The target is the putative addiction module antidote protein from Duganella lactea.

Target sequence: MPDYHPYDFAAALVDAASIKTFLSEALQPGDMRYFSAALTIVGRSKGITELAVKTALPHEQIAAALTAPDNLRSATTCAILQAIGLQLHPSSAS

Starting minibinder sequence: MPKKVKTKEEALEYVRRRGEELLEAIRAYKEEHPDDLGDPPNLAVLNDLIQSFIRFMDELFEYLKDAGFEKEAIAQIDLAMFRYYWEALRLLDA

In silico complex, binder last:
């Protein structure tokens, strides 16, 4: 493929609230490959600094976990989602 | 230029219209080139389509920031742009 420069989708994700909005919308279609791609974007964002504070996890650990190919299976990813009030189990939200 | 976009809903509609135009252009080009899509001149056309959408996203993002849209609204619009970009890349890989 010729060179092209993807737009920086992470630039919009400046805090935990923006990340929650982004990931909540990304979860709605139910396509976990799409959601995994959205997690990767979050992992590059400035907003993970606030998530690091909320979870007491190092910023670099969060970035590495969210950008990893298996990010859906990471305990760090689970901790991040819990910190912003999201779950991957739709039937458990009663 | 998206200078007349004043609400989140207008921005989302603009993204939808431009995103659908991108996807349709890619589909139409692939249909015209069923056996030679991988040849360099055809790849250059596909790259130009992607680059044009990247410029649209950059311009819209800068406009939304300058126009003072709320952070959560920008995050929703960002995800909408990501959805079309992600679908476009999937069409290129198909």
């Amino acid at each position: 493929m010729p060179d092209y420069h993807p737009y920086d989708f992470a630039a919009a994700l400046v805090d935990a609230a923006s990340i929650k909005t982004f990931l909540s919308e990304a979860l709605q279609p139910g396509d976990m490959r799409y959601f995994s791609a959205a997690l990767t974007i979050v992992g590059r964002s400035k907003g993970i600094t606030e998530l690091a504070v909320k979870t007491a996890l190092p910023h670099e650990q969060i970035a590495a976990a969210l950008t990893a190919p298996d990010n859906l299976r990471s305990a760090t990813t689970c901790a991040i989602l819990q910190a912003i009030g999201l779950q991957l189990h739709p039937s458990s939200a009663s | 230029m998206p200078k007349k976009v004043k609400t989140k809903e207008e921005a989302l509609e603009y993204v939808r219209r431009r995103g659908e135009e991108l996807l349709e252009a890619i589909r139409a080009y692939k249909e015209e080139h069923p056996d030679d899509l991988g040849d360099p001149p055809n790849l250059a056309v596909l790259n130009d389509l992607i680059q044009s959408f990247i410029r649209f996203m950059d311009e819209l993002f800068e406009y939304l920031k300058d126009a003072g849209f709320e952070k959560e609204a920008i995050a929703q619009i960002d995800l909408a742009m990501f959805r079309y970009y992600w679908e476009a890349l999937r069409l290129l890989d198909a």

All structures and outcomes here are computed predictions, and none has been measured in an experiment.

Problem: Is R90Q predicted to bring about stronger binding than the starting design?

Solution: Yes, stronger binding is predicted. The binder's R90, on helix 3, sits close to another positive charge, target R33. Neutral glutamine only grazes R33 and probably relieves the repulsion, while binder R83 gains a contact with target P29. This mutant becomes the baseline, the design on which mutations are tried.

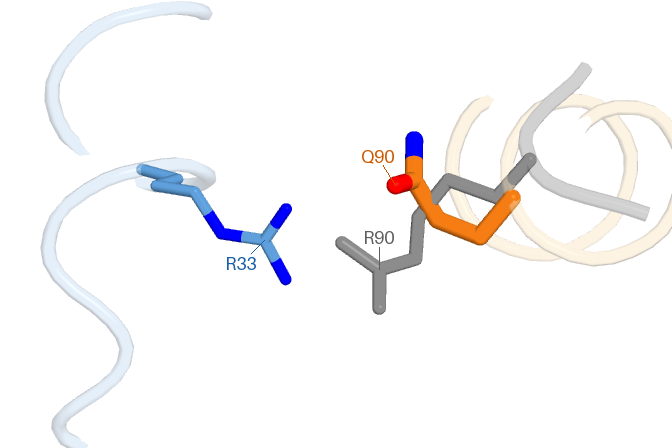
R90Q beside target R33, with the old side chain gray, the new one orange and target residues blue. These views use one predicted model apiece and draw its polar contacts as dashes; a bond that most other predictions lack is treated as absent in the text.

Problem: How does W86Y look for predicted binding?

Solution: Unremarkable, with modelled binding about unchanged. On helix 3, tryptophan rests against target R33 and Y34, whereas tyrosine meets Y34 and A37. One aromatic ring seems able to stand in for the other. The baseline keeps W86.

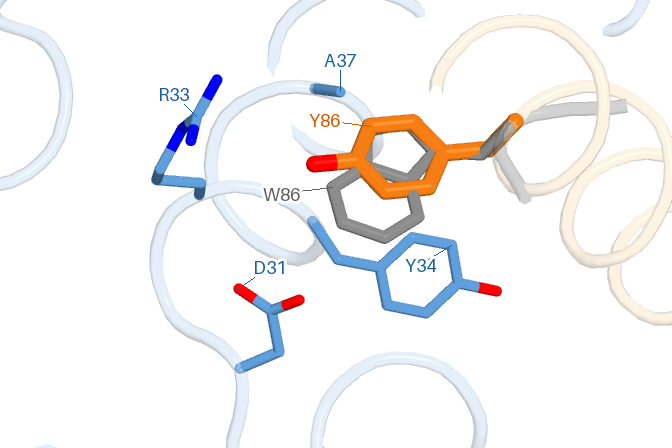
W86Y with target D31, R33, Y34 and A37.

Problem: Does D78A reduce the binder's predicted affinity for the target?

Solution: Yes, computed affinity drops sharply. The aspartate on helix 3 hydrogen-bonds to target Y7 and lies against F9 and A12. Alanine cannot form that bond and only brushes the target, and binder M81 loses contact with target Y7. The aspartate, which stays, may help hold that tyrosine in place.

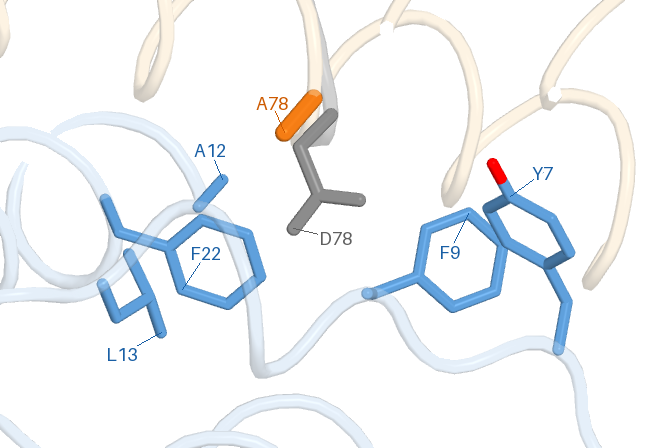
D78A among target Y7, F9, A12 and F22.

Problem: Is W86V expected to disrupt the binder's association with the target?

Solution: Yes, modelled association is severely disrupted. Valine makes no lasting contact where tryptophan reaches target R33 and Y34, and binder I54 also parts from target Y7. Since tyrosine is tolerated, the likely requirement is a broad ring with more reach than valine offers. W86 stays.

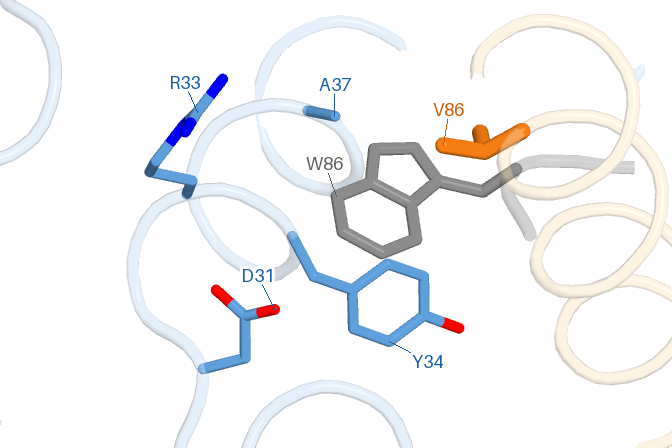
W86V facing target R33, Y34 and A37.

Problem: Does the F61H mutant show enhanced predicted affinity over the baseline?

Solution: No, predicted affinity is greatly diminished. Phenylalanine on helix 2 covers target Y7, A11 and A12. Histidine trades this packing for a hydrogen bond to Y7, and binder I54, A75 and D78 also lose packing. The polar bond apparently cannot replace the nonpolar fit, so F61 remains.

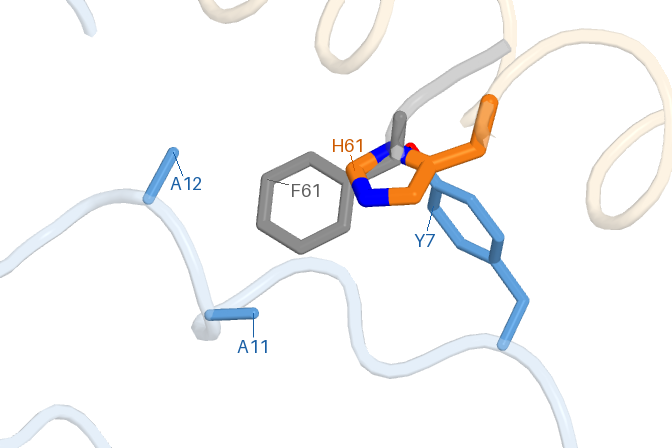
F61H with target Y7, A11 and A12.

Problem: Does F82S bring about stronger modelled binding than the baseline?

Solution: No, predicted binding weakens greatly. From helix 3, phenylalanine nestles among target F9, Y34, A37, A38 and I41. With small, polar serine, the binder cannot be placed reliably, which suggests the loss of a hydrophobic anchor. F82 is retained.

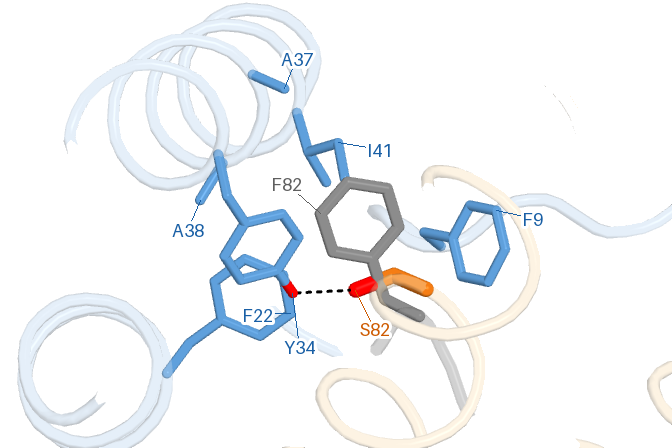
F82S amid target F9, F22, Y34, A37, A38 and I41.

Problem: How does I50F look for computed binding?

Solution: Promising: predicted binding improves. Neither isoleucine nor the larger phenylalanine touches the target consistently from this helix 2 position, so the contacts do not explain the gain. I50F joins the baseline.

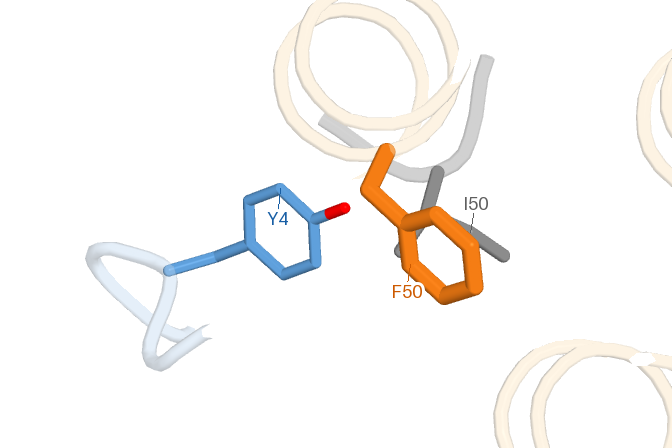
I50F shown with target Y4.

Problem: Does I54S+M57N+L79A reduce the binder's expected affinity?

Solution: No, predicted affinity increases. On helix 2, I54 lies against target P6 and Y7; serine touches H5 and P6 and hydrogen-bonds to the Y7 backbone. Binder M57 touches target Y7 and F9; asparagine keeps Y7 and hydrogen-bonds to H5. On helix 3, L79A retains target F22 and E25 but gives up A26.

Elsewhere, binder Q51 gains a backbone-to-backbone hydrogen bond with target Y4, binder Q76 bonds to target E25, and binder M81 meets target F9, although binder K71 loses its salt bridge to target D15. Small polar side chains may suit the exposed polar groups of the target's N-terminal loop, but no single mutation can be credited. All three enter the baseline.

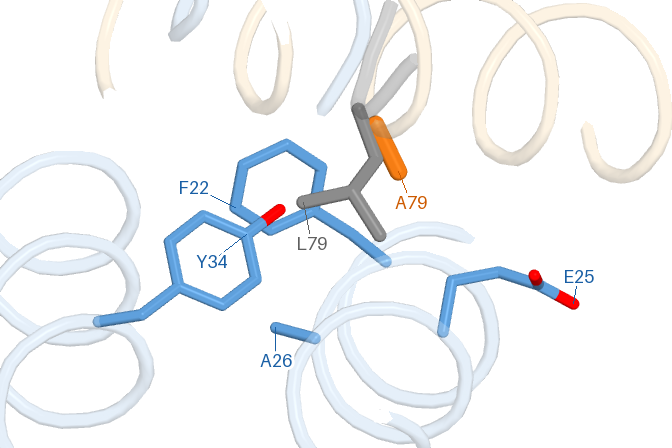
L79A with target F22, E25, A26 and Y34.

Problem: Does Y85P disrupt the modelled association with the target?

Solution: Yes, predicted association suffers badly, and no reliable complex emerges. The tyrosine leans on target H5 and F9. Proline removes the aromatic ring and lacks the backbone hydrogen that a helix needs, so lost packing, a distorted helix 3 or both could be responsible. Y85 stays.

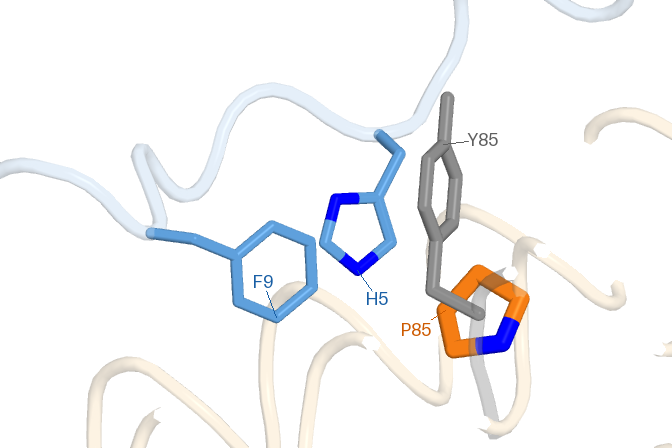
Y85P laid onto the baseline's pose, beside target H5 and F9.

Problem: Does K71E+Q76F+L92R show enhanced computed affinity over the baseline?

Solution: No, computed affinity is much diminished, and the binder's placement becomes uncertain. On baseline helix 3, K71 touches target V14, Q76 hydrogen-bonds to target E25, and L92 has no stable target contact. Glutamate might repel target D15, and phenylalanine cannot supply the hydrogen bond, but the effects cannot be separated. None is kept.

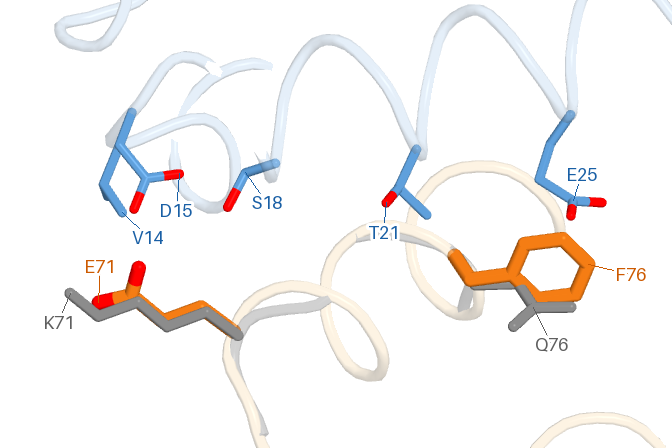
K71E and Q76F laid onto the baseline's pose, with target V14, D15, T21 and E25.

Problem: On the present baseline, does W86Y bring about stronger predicted binding?

Solution: No; predicted binding roughly matches the baseline. Tyrosine again keeps target Y34 and exchanges R33 for A37, supporting the idea that either ring serves here. W86 remains.

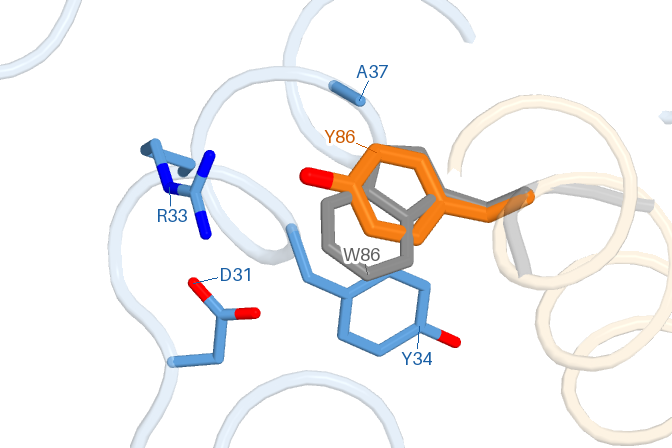
W86Y near target R33, Y34 and A37.

Problem: How does F50M look for modelled binding?

Solution: Unremarkable, with little change predicted. In this baseline F50 does touch target Y4, and methionine loses that contact. The hydrogen bonds from binder Q51 and N57 to the target loop also go, while binder D78 gains target F22. Contact with Y4 therefore seems insufficient to explain the earlier benefit of F50, which stays.

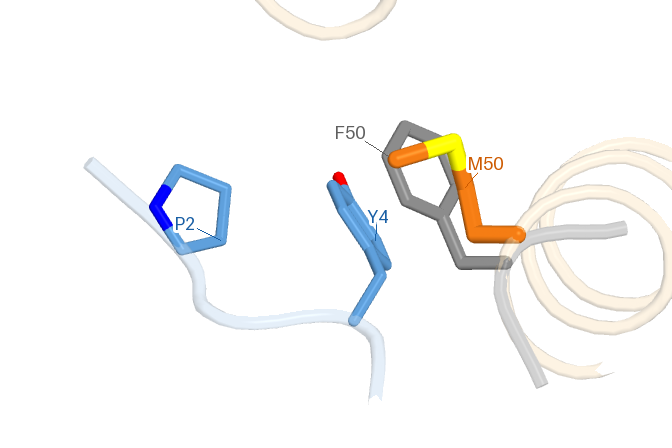
F50M with target P2 and Y4.

Problem: Does Q76K reduce the binder's computed affinity?

Solution: No, predicted affinity seems steady. Lysine still lies against target E25 and replaces glutamine's hydrogen bond with a salt bridge. Pairing charges means partly stripping them of water, which may cancel the added attraction. The baseline keeps Q76.

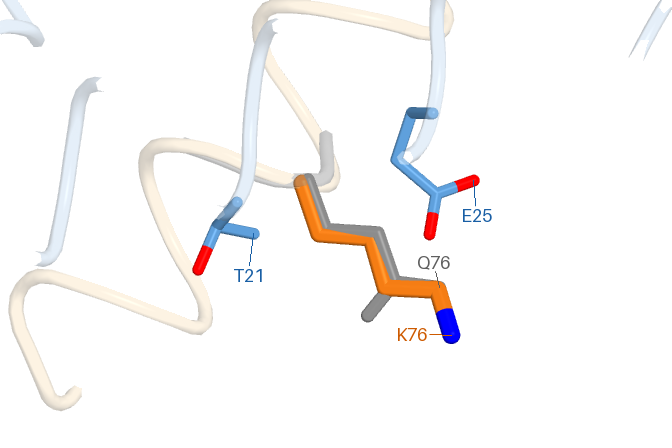
Q76K beside target T21 and E25.

Problem: Is R83E predicted to disrupt association with the target?

Solution: Yes, severe disruption is predicted, with no dependable bound arrangement. Arginine on helix 3 rests against target P29 and Y34. Glutamate is shorter and oppositely charged, so it may both lose this packing and repel target E25. R83 is retained.

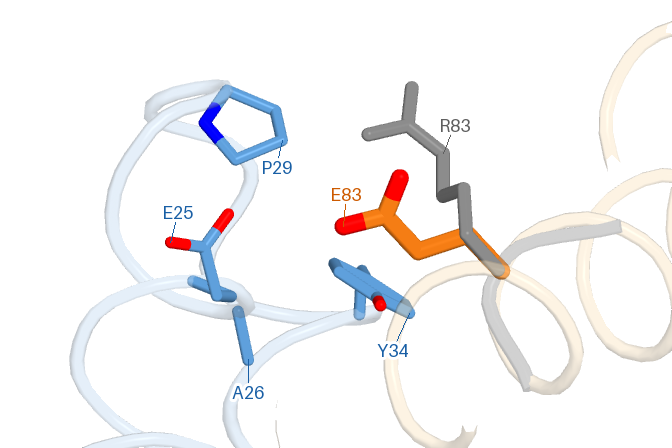
R83E laid onto the baseline's pose, with target E25, A26, P29 and Y34.

Problem: Does I77V+M81A+Y85Q show enhanced modelled affinity over the baseline?

Solution: No, modelled affinity falls steeply, and the binding geometry is unresolved. On helix 3, I77 has no persistent target contact, but M81 covers target Y7 and F9, and binder Y85 meets target H5 and F9. Stripping nonpolar surface from around F9 is a plausible cause, though no mutation is tested alone. The baseline stands.

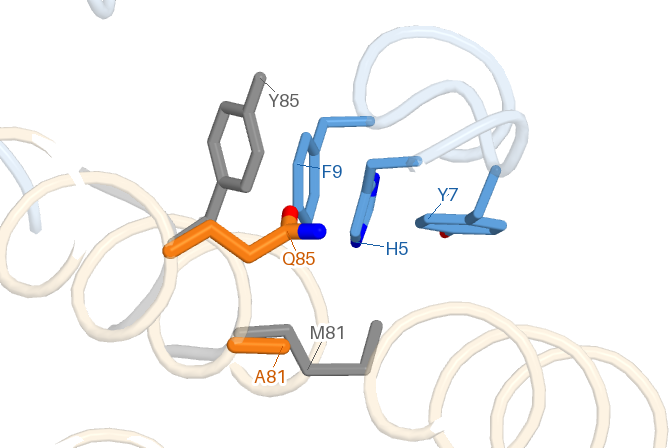
M81A and Y85Q laid onto the baseline's pose, with target H5, Y7 and F9.

Problem: Is N47V+F61G+W86F expected to bring about stronger binding than the baseline?

Solution: No, far weaker binding is predicted. On helix 2, N47V loses target Y4, and F61G abandons target Y7, A11 and A12. W86F keeps target R33 and Y34 and adds A37. Binder Q51 and S54 lose contacts with the target loop, and binder E87 approaches the like charge of target D31, although the salt bridge from binder K71 to target D15 returns. Given the F61H result, losing that ring is a reasonable but unproven suspect. None is carried forward.

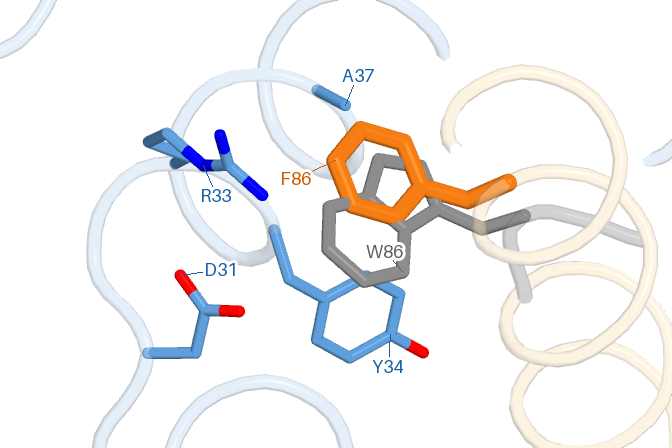
W86F with target D31, R33, Y34 and A37.

Problem: How does Q51R look for predicted binding?

Solution: Unremarkable, with computed binding essentially level. At this helix 2 position, both residues lie against target Y4 and hydrogen-bond to it backbone to backbone. That bond needs no particular side chain, which probably explains the tolerance. Q51 stays.

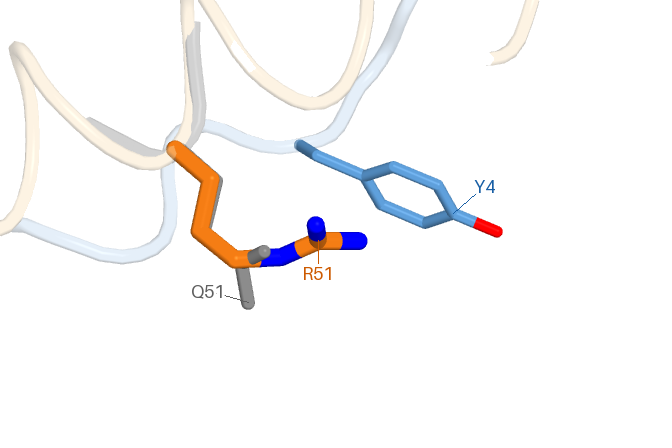
Q51R beside target Y4.

The best design overall carries I50F+I54S+M57N+L79A+R90Q. It is predicted to bind far better than the starting design, with a confidently modelled interface.

Final sequence: MPKKVKTKEEALEYVRRRGEELLEAIRAYKEEHPDDLGDPPNLAVLNDLFQSFSRFNDELFEYLKDAGFEKEAIAQIDAAMFRYYWEALQLLDA

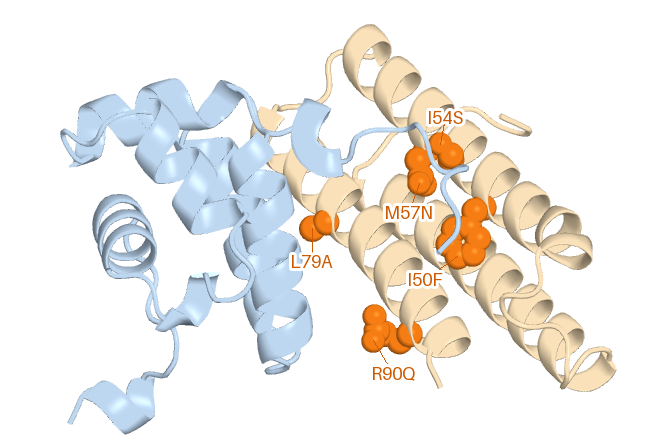
The final complex, with the target pale blue, the binder pale orange and side chains that differ from the start as orange spheres.

For this target, the predictions favor an aromatic core on binder helices 2 and 3. Binder F82 fills the hydrophobic patch around target F9, F22, Y34 and I41, while binder F61 covers target Y7, A11 and A12. Position 86 needs a large ring, tryptophan or tyrosine, against target Y34. Binder M81 and Y85 appear worth keeping around target F9, as do binder D78 for its hydrogen bond to target Y7 and binder R83 against target P29 and Y34.

Around that core, the predictions favor neutral glutamine over arginine at binder position 90, near target R33, and phenylalanine or methionine at 50. They also favor, as a set, serine at 54 and asparagine at 57 along the target's N-terminal loop, with alanine at 79. Binder positions 51 and 76 accept a positive side chain without clear gain. The changes to avoid are making the core aromatics small or polar, trimming D78 to alanine, reversing the charge at 83, and putting proline into helix 3 at 85.